Scientist: Which surface of the target does this antibody Fv cover?

Colleague: A mostly helical face of a BPM/SPOP BACK domain-containing protein from the grass family, with a basic stretch beside a hydrophobic patch flanked by acidic residues. All structures and outcomes here are computed, not measured, and real binding may differ.

Scientist: The target sequence is: MDRLKAMCEQKLYSSISVQTVAATLALAEQHHCVALKDACLRFLSSRDVRRAVKATRGFKNLETSCPSVVMEFFDMAAPLP

The starting Fv, numbered sequentially along each chain, is: VH: EVKLEESGGGLVQPGGSMKLSCAASGFTGGIPDIDWVRQSPEKGLEWVAEIDRANSPTAIHYAESVKGRFTVSRDDSKSSVYLQMNSLRAEDTGIYYCSGNDGIYWGQGTLVTVSA VL: QVVLTQSPGIMSASPGEKVTITCSASSSDGTSYWFQQKPGTSPKLWIYSTSIQISGVPARFRGSGSGTSYSLTISRMEAEDAATYYCQQEDVDTVTFGGGTKLEIK

Predicted starting complex, target first:
Amino acid sequence: MDRLKAMCEQKLYSSISVQTVAATLALAEQHHCVALKDACLRFLSSRDVRRAVKATRGFKNLETSCPSVVMEFFDMAAPLP
Amino acid sequence: EVKLEESGGGLVQPGGSMKLSCAASGFTGGIPDIDWVRQSPEKGLEWVAEIDRANSPTAIHYAESVKGRFTVSRDDSKSSVYLQMNSLRAEDTGIYYCSGNDGIYWGQGTLVTVSA
Amino acid sequence: QVVLTQSPGIMSASPGEKVTITCSASSSDGTSYWFQQKPGTSPKLWIYSTSIQISGVPARFRGSGSGTSYSLTISRMEAEDAATYYCQQEDVDTVTFGGGTKLEIK
């Protein structure tokens, strides 16, 4: 199948951080990478991390490009409809 | 239905103690991030304390005005968060809300009146 | 500690008027929120950051901000918009509300 896509996903997994996770979430949502998206959401499990990420430029970009994922970010401990 | 519900408010004398409860129902992941926010006519909305859904000691914070007097705790088996309020003062009077996930969810509030 | 100064404290607007409520922060390094509250009800998250409207919030509401100055604008006032509006900022370990703006119709 798409070997280049799998290699890019693995690099993005290994680089998940406060500075990169918002951009990685946007890419995962745009390209329907469910496992990568779930890894980003697990990284975001603590409130201190979520607050640090909300202050980044990358998260501000996510607010405009992927608002549904931003709402998921707020509701990570709550069920979705 | 996702719901937050406060209880435990009432009348108390200055210097007294009171414990408020916030029942969190319908949340599949358990207790969400919870903020205690109070409201009075004089000050409007005032943040009081918080507890992270991860239930970590480093995820509990207090407003300066309540440090040392108020304590937040939780009981996951009852899906509830508590606010223990000691050494109460008149300026602690207000409606106390529990708010979930950065203000997406709010309870109806419980009234606390601190009066001689 | 961040101090939020909200203005005006009270204002009135006629239907169709543009309304602007401002919030001035002592520091620019927090995340901003706007809440709407009607008498006898709990606050509702209305605008997150400068741009995200919560589901069900009318499109006539818009947030904006630069540095330490943030605004909530209603492009055309409607009677149902009468409420008290609070700005809020969060920092790593603290949350601060503005003093509120009571917006009245007429």
């Amino acid at each position: 199948m798409d070997r280049l896509k799998a290699m890019c996903e693995q690099k993005l997994y290994s680089s998940i951080s406060v500075q990169t996770v918002a951009a990685t979430l946007a890419l995962a949502e745009q390209h329907h990478c469910v496992a990568l998206k779930d890894a980003c959401l697990r990284f975001l499990s603590s409130r201190d991390v979520r607050r640090a990420v909300k202050a980044t430029r990358g998260f501000k970009n996510l607010e405009t490009s992927c608002p549904s994922v931003v709402m998921e970010f707020f509701d990570m401990a709550a069920p979705l409809p | 239905e996702v719901k937050l519900e406060e209880s435990g408010g009432g009348l108390v004398q200055p210097g007294g103690s009171m414990k408020l409860s916030c029942a969190a129902s319908g949340f599949t992941g358990g207790i969400p991030d919870i903020d205690w926010v109070r409201q009075s006519p004089e000050k409007g909305l005032e943040w009081v304390a918080e507890i992270d859904r991860a239930n970590s000691p480093t995820a509990i914070h207090y407003a300066e005005s309540v440090k040392g007097r108020f304590t937040v705790s939780r009981d996951d088996s009852k899906s509830s968060v508590y606010l223990q309020m000691n050494s109460l003062r008149a300026e602690d009077t207000g409606i106390y809300y529990c708010s979930g996930n950065d203000g997406i969810y709010w309870g109806q509030g419980t009234l606390v009146t601190v009066s001689a | 500690q961040v101090v939020l100064t909200q203005s005006p404290g009270i204002m009135s607007a006629s239907p169709g008027e543009k309304v602007t409520i401002t919030c001035s922060a002592s520091s620019s390094d927090g995340t901003s929120y706007w809440f709407q509250q009607k008498p006898g009800t709990s606050p509702k998250l209305w605008i997150y950051s400068t741009s995200i409207q919560i589901s069900g919030v009318p499109a006539r509401f818009r947030g904006s901000g630069s540095g330490t100055s943030y605004s909530l604008t209603i492009s055309r006032m409607e009677a149902e918009d009468a409420a008290t509006y609070y700005c809020q900022q969060e920092d790593v370990d603290t949350v601060t509300f503005g003093g509120g703006t009571k917006l009245e119709i007429k």

If the first round tries heavy-chain p.Asp35Pro/light-chain p.Ser49Asp, what outcome would you anticipate?

Colleague: A steep predicted decline, with no reliable pose. Originally, heavy-chain Asp35 forms a salt bridge with target Arg47, and light-chain Ser49 hydrogen-bonds to target Glu63. Proline removes a favorable charge and aspartate puts acid beside acid, so either could be responsible.

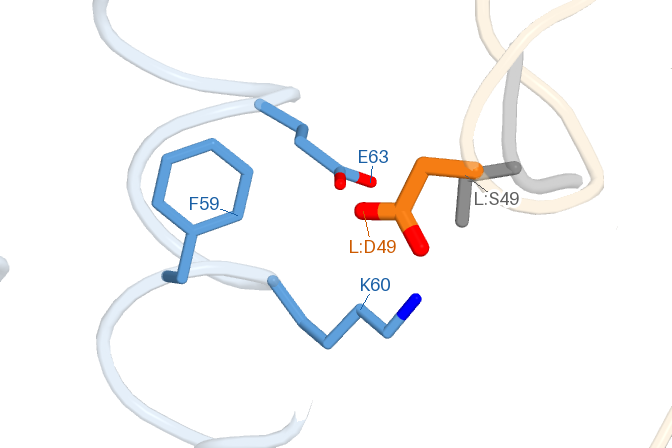
Light-chain p.Ser49Asp laid onto the earlier pose near target Phe59, Lys60 and Glu63, with the old side chain gray, the new orange and target residues blue. These views use one predicted model apiece and draw its polar contacts as dashes; only those that persist from model to model count as bonds in the text.

Scientist: Where does heavy-chain p.Gly30Ser/p.Tyr105Trp land relative to the incumbent, our best design so far?

Colleague: On par, in the prediction. Heavy-chain position 30 makes no lasting contact either way. Heavy-chain Trp105 gives up tyrosine's hydrogen bond to target Asp75 and rests against target Leu80, perhaps an even trade.

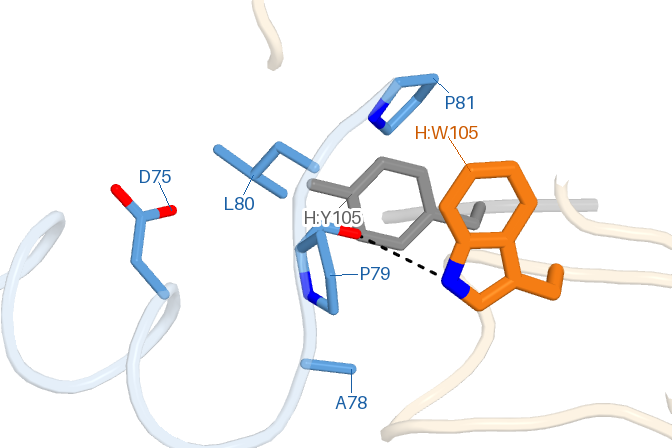
Heavy-chain p.Tyr105Trp with target Asp75 and Leu80.

Scientist: Could heavy-chain p.Gly29Tyr/p.Tyr105Gly cost the binder some grip?

Colleague: No, the predicted grip holds. In CDR-H1, Tyr29 lies against target Ala78, Pro79 and Leu80, while heavy-chain Gly105 loses touch with target Asp75. The changes may cancel, or neither may matter much.

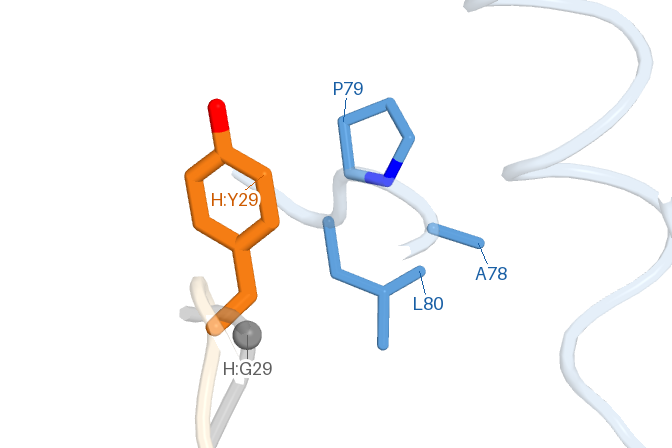
Heavy-chain p.Gly29Tyr with target Ala78, Pro79 and Leu80, the old binder laid onto the new pose.

Scientist: Does light-chain p.Tyr33His/p.Val92Ile hurt binding?

Colleague: No, predicted binding is essentially unchanged. Light-chain His33 drops tyrosine's hydrogen bond to target Lys54, suggesting it is dispensable. Light-chain position 92 bonds to target Arg51 through its backbone, which isoleucine does as well as valine.

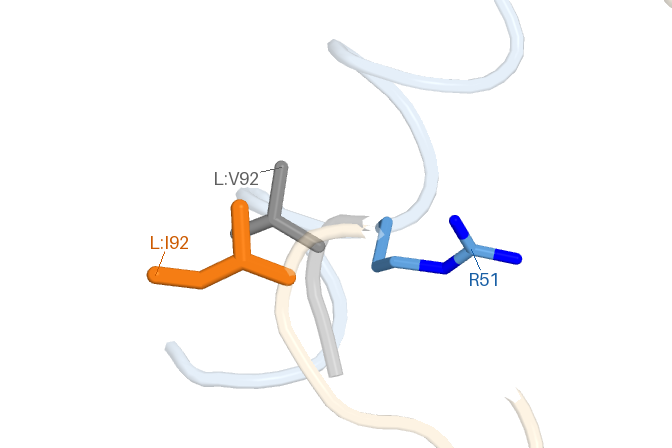
Light-chain p.Val92Ile with target Arg51.

Scientist: Is heavy-chain p.Asp33Glu/p.Arg53Lys an upgrade?

Colleague: Yes, a predicted upgrade, and it becomes the incumbent. In CDR-H1, the longer Glu33 keeps aspartate's salt bridges to target Arg47 and Arg50, and adds packing and a backbone hydrogen bond with target Ala77. In CDR-H2, Lys53 remains near the like-charged target Arg50, but gains hydrogen bonds to the backbone of target Ser45 and Met76. Either replacement could be helping.

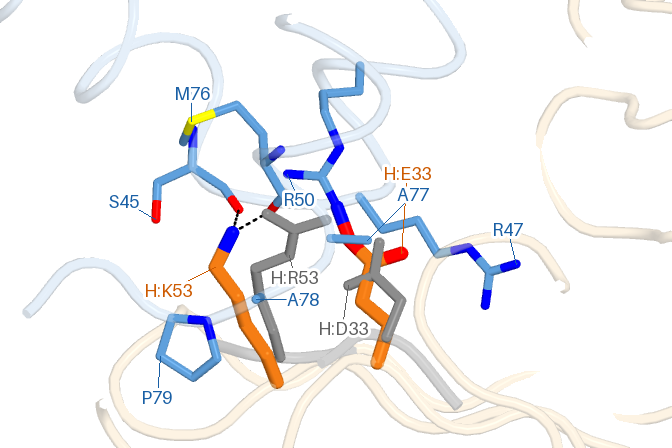
Heavy-chain p.Asp33Glu/p.Arg53Lys with target Ser45, Arg47, Arg50, Met76 and Ala77.

Scientist: Would heavy-chain p.Gly30Ile/p.Glu50Tyr bind more weakly or more strongly?

Colleague: Far more weakly, the prediction says, with no dependable pose. Heavy-chain Glu50 pairs with target Arg47 and Arg51, which neutral tyrosine cannot do by charge. That seems the likelier cause, since heavy-chain Gly30 only grazes target Pro79, though bulky isoleucine could also distort its loop.

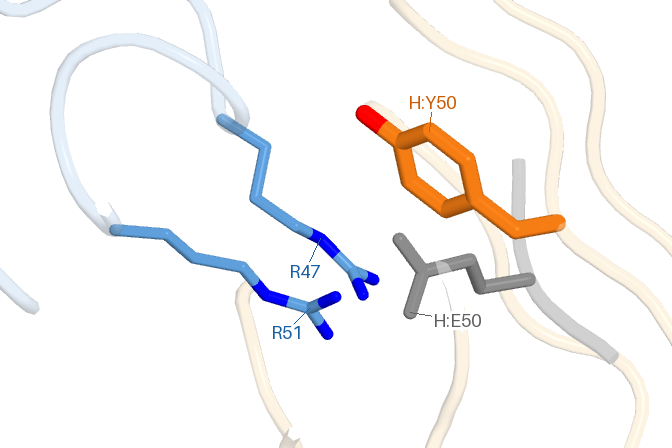
Heavy-chain p.Glu50Tyr with target Arg47 and Arg51.

Scientist: What would you anticipate from heavy-chain p.Pro57Arg/light-chain p.Asp29Phe?

Colleague: Essentially no predicted change. Heavy-chain position 57 stays clear of the target. Light-chain Phe29 settles against target Ala55, which aspartate only brushes, but this small hydrophobic contact comes with mixed gains and losses elsewhere.

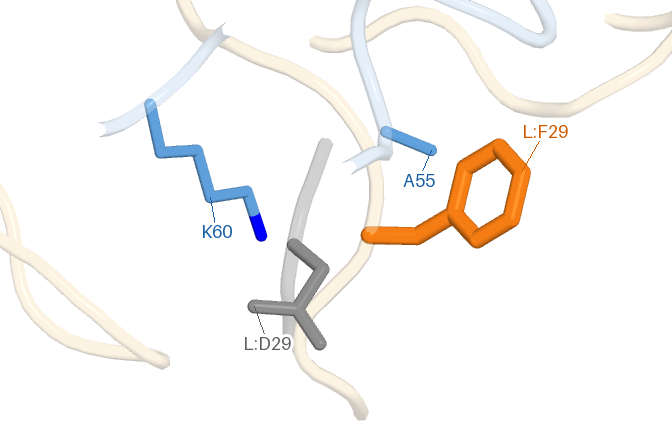
Light-chain p.Asp29Phe with target Ala55 and Lys60.

Scientist: Where does heavy-chain p.Ala54Met/light-chain p.Tyr33Trp land?

Colleague: Below the incumbent, as modelled. Heavy-chain Met54 loses alanine's faint touch on target Pro79. Light-chain Trp33 swaps the hydrogen bond to target Lys54 for packing against target Phe74, and light-chain Glu90 stops packing against target Arg51. Histidine loses the Lys54 bond without apparent cost, so tryptophan's bulk is a better suspect.

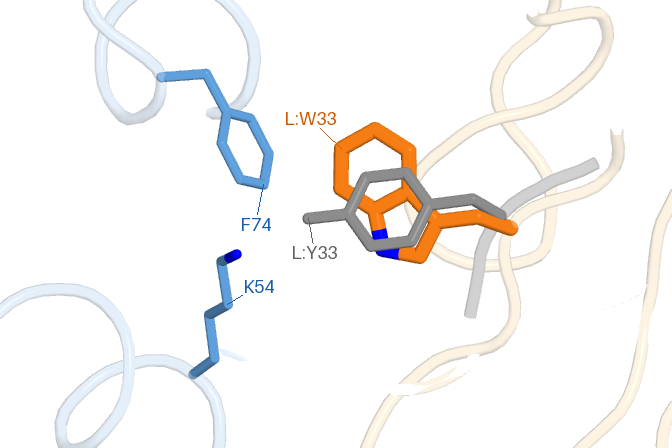
Light-chain p.Tyr33Trp with target Lys54 and Phe74.

Scientist: Could heavy-chain p.Asn101Gly/p.Ile104Arg loosen the grip?

Colleague: No, the predicted grip tightens greatly, making this the incumbent. In CDR-H3, Arg104 lies against target Phe74 as isoleucine does, and adds a salt bridge to target Asp75. Its long stem and charged tip suit that pair of neighbors. Heavy-chain Gly101 gives up asparagine's packing against target Ala77, possibly making room, as heavy-chain Pro32 and Tyr105 now meet target Ala78. The credit cannot be divided between the replacements.

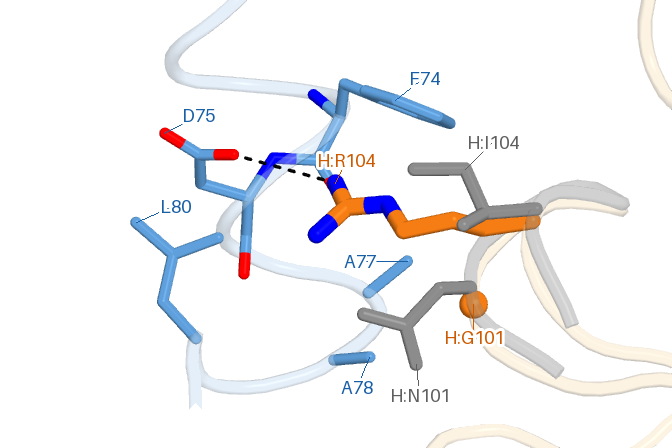
Heavy-chain p.Asn101Gly/p.Ile104Arg with target Phe74, Asp75, Ala77 and Ala78.

Scientist: Does heavy-chain p.Arg104Phe/light-chain p.Ser49Leu hurt binding?

Colleague: Yes, predicted binding suffers badly. Heavy-chain Phe104 still meets target Phe74 but cannot pair with target Asp75. Light-chain Leu49 contacts target Phe59 instead of hydrogen-bonding to target Glu63, and light-chain Thr31 loses its bond to that glutamate too. Hydrophobic contact seems a poor substitute for these polar partners.

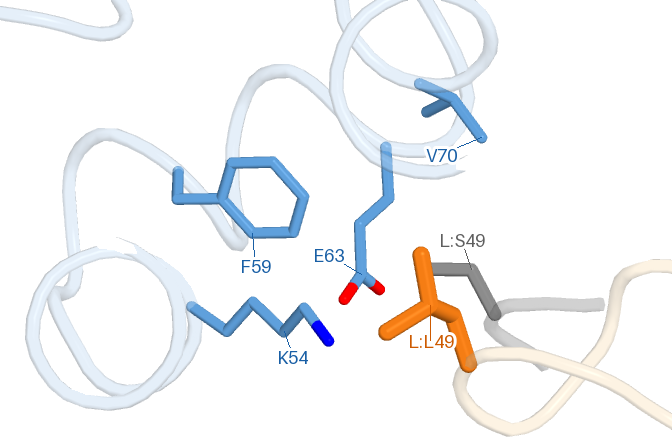
Light-chain p.Ser49Leu with target Lys54, Phe59, Glu63 and Val70.

Scientist: Is light-chain p.Gly30Ser/p.Ile52Leu an upgrade?

Colleague: No, it is a predicted sideways move. Light-chain Ser30 merely skims target Lys60. In CDR-L2, Leu52 covers target Pro67 and Val70 just as isoleucine does, so either aliphatic shape appears to fit.

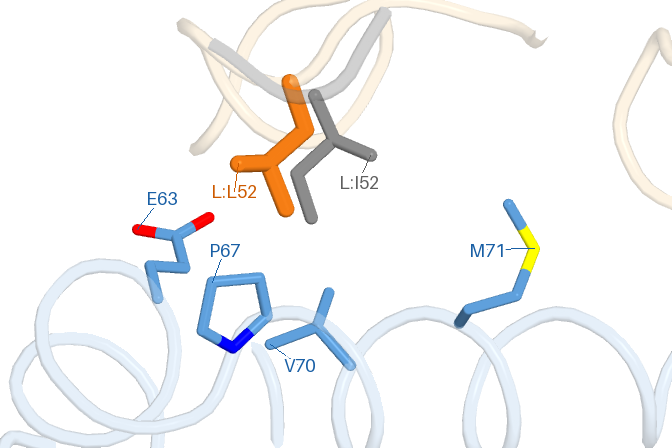
Light-chain p.Ile52Leu with target Pro67 and Val70.

Scientist: Would heavy-chain p.Pro57Asn/light-chain p.Asp91Gly be weaker or stronger?

Colleague: Probably neither; predicted binding is roughly equal. Heavy-chain position 57 again finds no partner. Light-chain position 91 bonds to target Arg51 through its backbone, which glycine preserves.

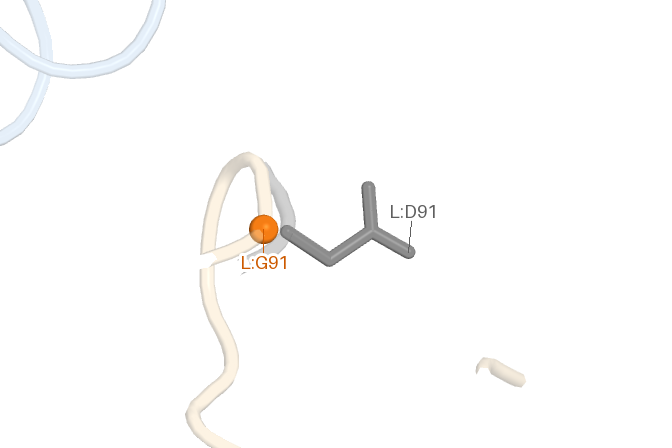
Light-chain p.Asp91Gly, with no target residue close enough to draw.

Scientist: What would you expect from heavy-chain p.Gly29Ser/light-chain p.Thr31Ser?

Colleague: Much the same predicted binding. Heavy-chain Ser29 touches target Pro79 more fully than glycine, to no evident benefit. Light-chain Ser31 retains a hydroxyl and, like threonine, hydrogen-bonds to target Glu63.

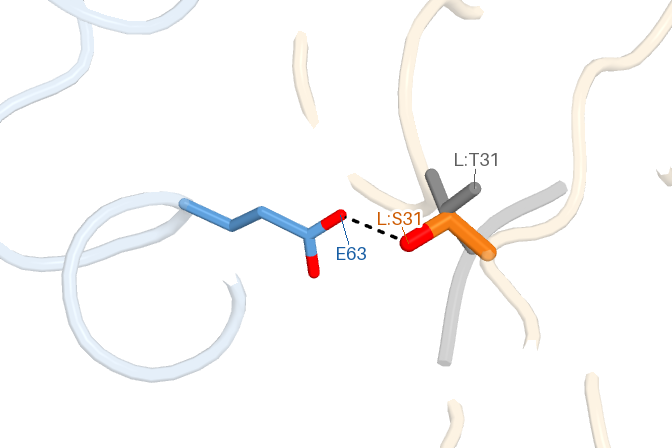
Light-chain p.Thr31Ser with target Glu63.

Scientist: Where does light-chain p.Tyr33Trp/p.Asp91Trp land?

Colleague: Below the incumbent, by prediction. Light-chain Trp91 keeps the backbone bond to target Arg51, while light-chain Trp33 loses the hydrogen bond and scarcely reaches target Lys54. Both variants carrying Trp33 decline, hinting that it is too large, though neither tests it alone.

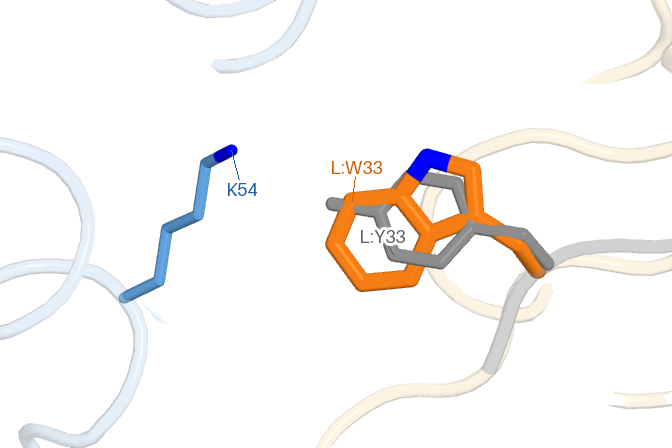
Light-chain p.Tyr33Trp with target Lys54.

Scientist: Could heavy-chain p.Asp35Asn/light-chain p.Asp93Gly cost some grip?

Colleague: Yes, the predicted grip loosens sharply. Heavy-chain Asn35 has nearly aspartate's shape but no charge, and the salt bridge to target Arg47 disappears. Light-chain position 93 loses only a glancing contact with target Arg51. Together with the proline variant, this points to a need for acid at heavy-chain position 35.

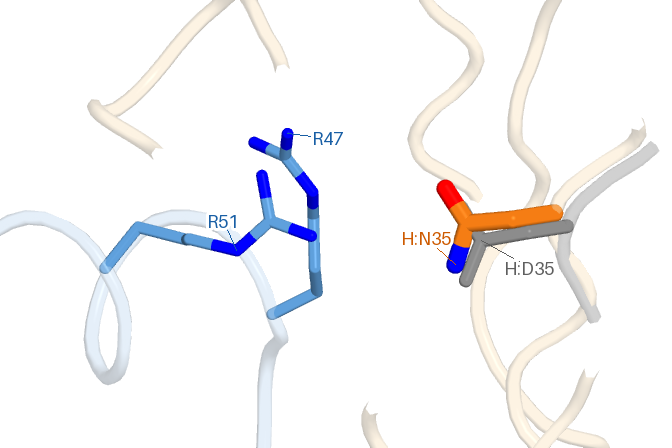
Heavy-chain p.Asp35Asn with target Arg47 and Arg51.

Scientist: Does heavy-chain p.Glu33Leu/p.Ala59Ser hurt binding?

Colleague: Yes, severely, as modelled. Heavy-chain Leu33 still leans on target Arg47 but forfeits the salt bridges to it and to target Arg50, along with the backbone bond to target Ala77. Heavy-chain Ala59 hardly reaches target Asp48, so the missing acid probably matters more than the serine.

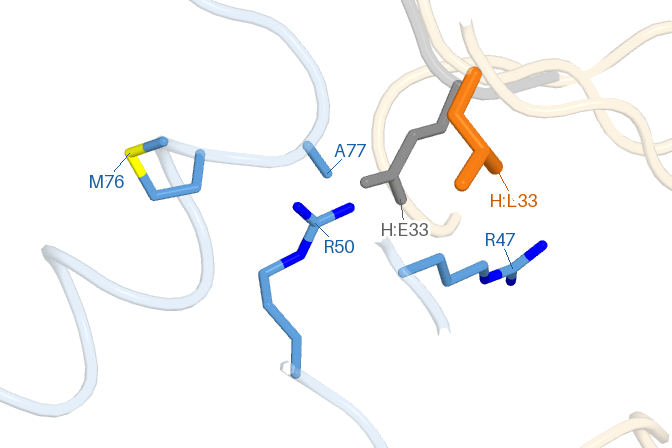
Heavy-chain p.Glu33Leu with target Arg47, Arg50, Met76 and Ala77.

Scientist: Is heavy-chain p.Glu33Tyr/p.Lys53Asn an upgrade?

Colleague: No, a predicted downgrade. Heavy-chain Tyr33 keeps the packing against target Arg47 and Ala77, but neither the salt bridges nor the backbone bond. The shorter heavy-chain Asn53 loses lysine's bonds to target Ser45 and Met76. The retained packing may explain why the decline is milder than with leucine.

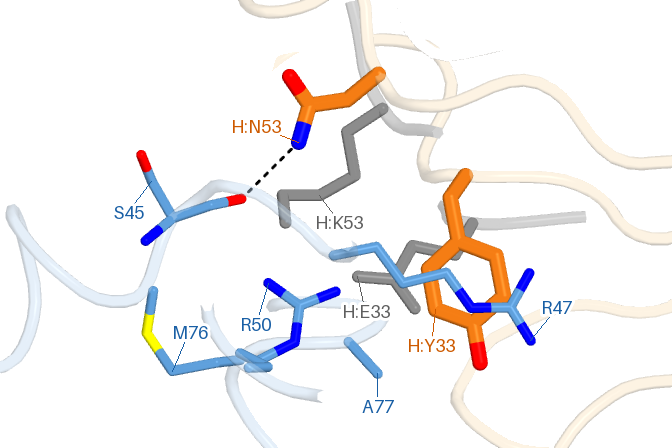
Heavy-chain p.Glu33Tyr/p.Lys53Asn with target Ser45, Arg47, Arg50, Met76 and Ala77.

Scientist: Which design is best overall?

Colleague: The one carrying heavy-chain p.Asp33Glu/p.Arg53Lys/p.Asn101Gly/p.Ile104Arg. It is predicted to bind far better than the start, with moderate confidence in its interface.

Its sequence is: VH: EVKLEESGGGLVQPGGSMKLSCAASGFTGGIPEIDWVRQSPEKGLEWVAEIDKANSPTAIHYAESVKGRFTVSRDDSKSSVYLQMNSLRAEDTGIYYCSGGDGRYWGQGTLVTVSA VL: QVVLTQSPGIMSASPGEKVTITCSASSSDGTSYWFQQKPGTSPKLWIYSTSIQISGVPARFRGSGSGTSYSLTISRMEAEDAATYYCQQEDVDTVTFGGGTKLEIK

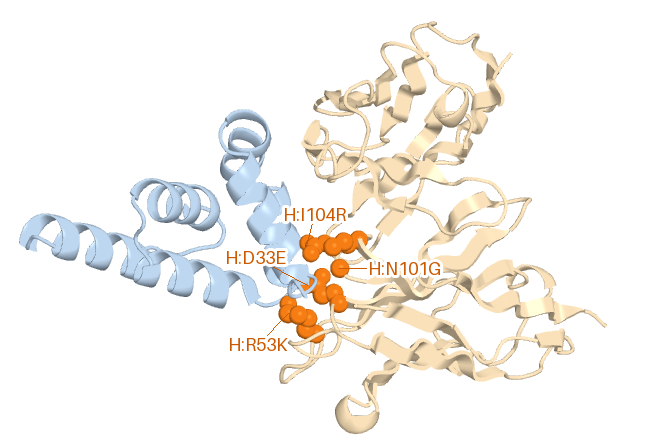
The whole final complex, target pale blue and binder pale orange, with side chains that differ from the start as orange spheres.

Scientist: So what does this target want from a binder?

Colleague: The predictions favor acids facing target Arg47, Arg50, Arg51 and Lys54: heavy-chain Glu33, Asp35 and Glu50, supported by heavy-chain Asp102 and light-chain Glu90. They favor heavy-chain Arg104 spanning target Phe74 and Asp75, alongside a small Gly101, and heavy-chain Lys53 reaching the target backbone. Target Glu63 appears to suit small hydroxyl side chains at light-chain positions 31 and 49, and target Pro67 and Val70 an aliphatic one at light-chain position 52.

Because the replacements come in pairs, the cautions are inferences. The predictions argue against neutralizing heavy-chain positions 33, 35, 50 or 104, placing aspartate or leucine at light-chain position 49, and putting tryptophan at light-chain position 33. Extra packing at the edges brings no clear predicted gain.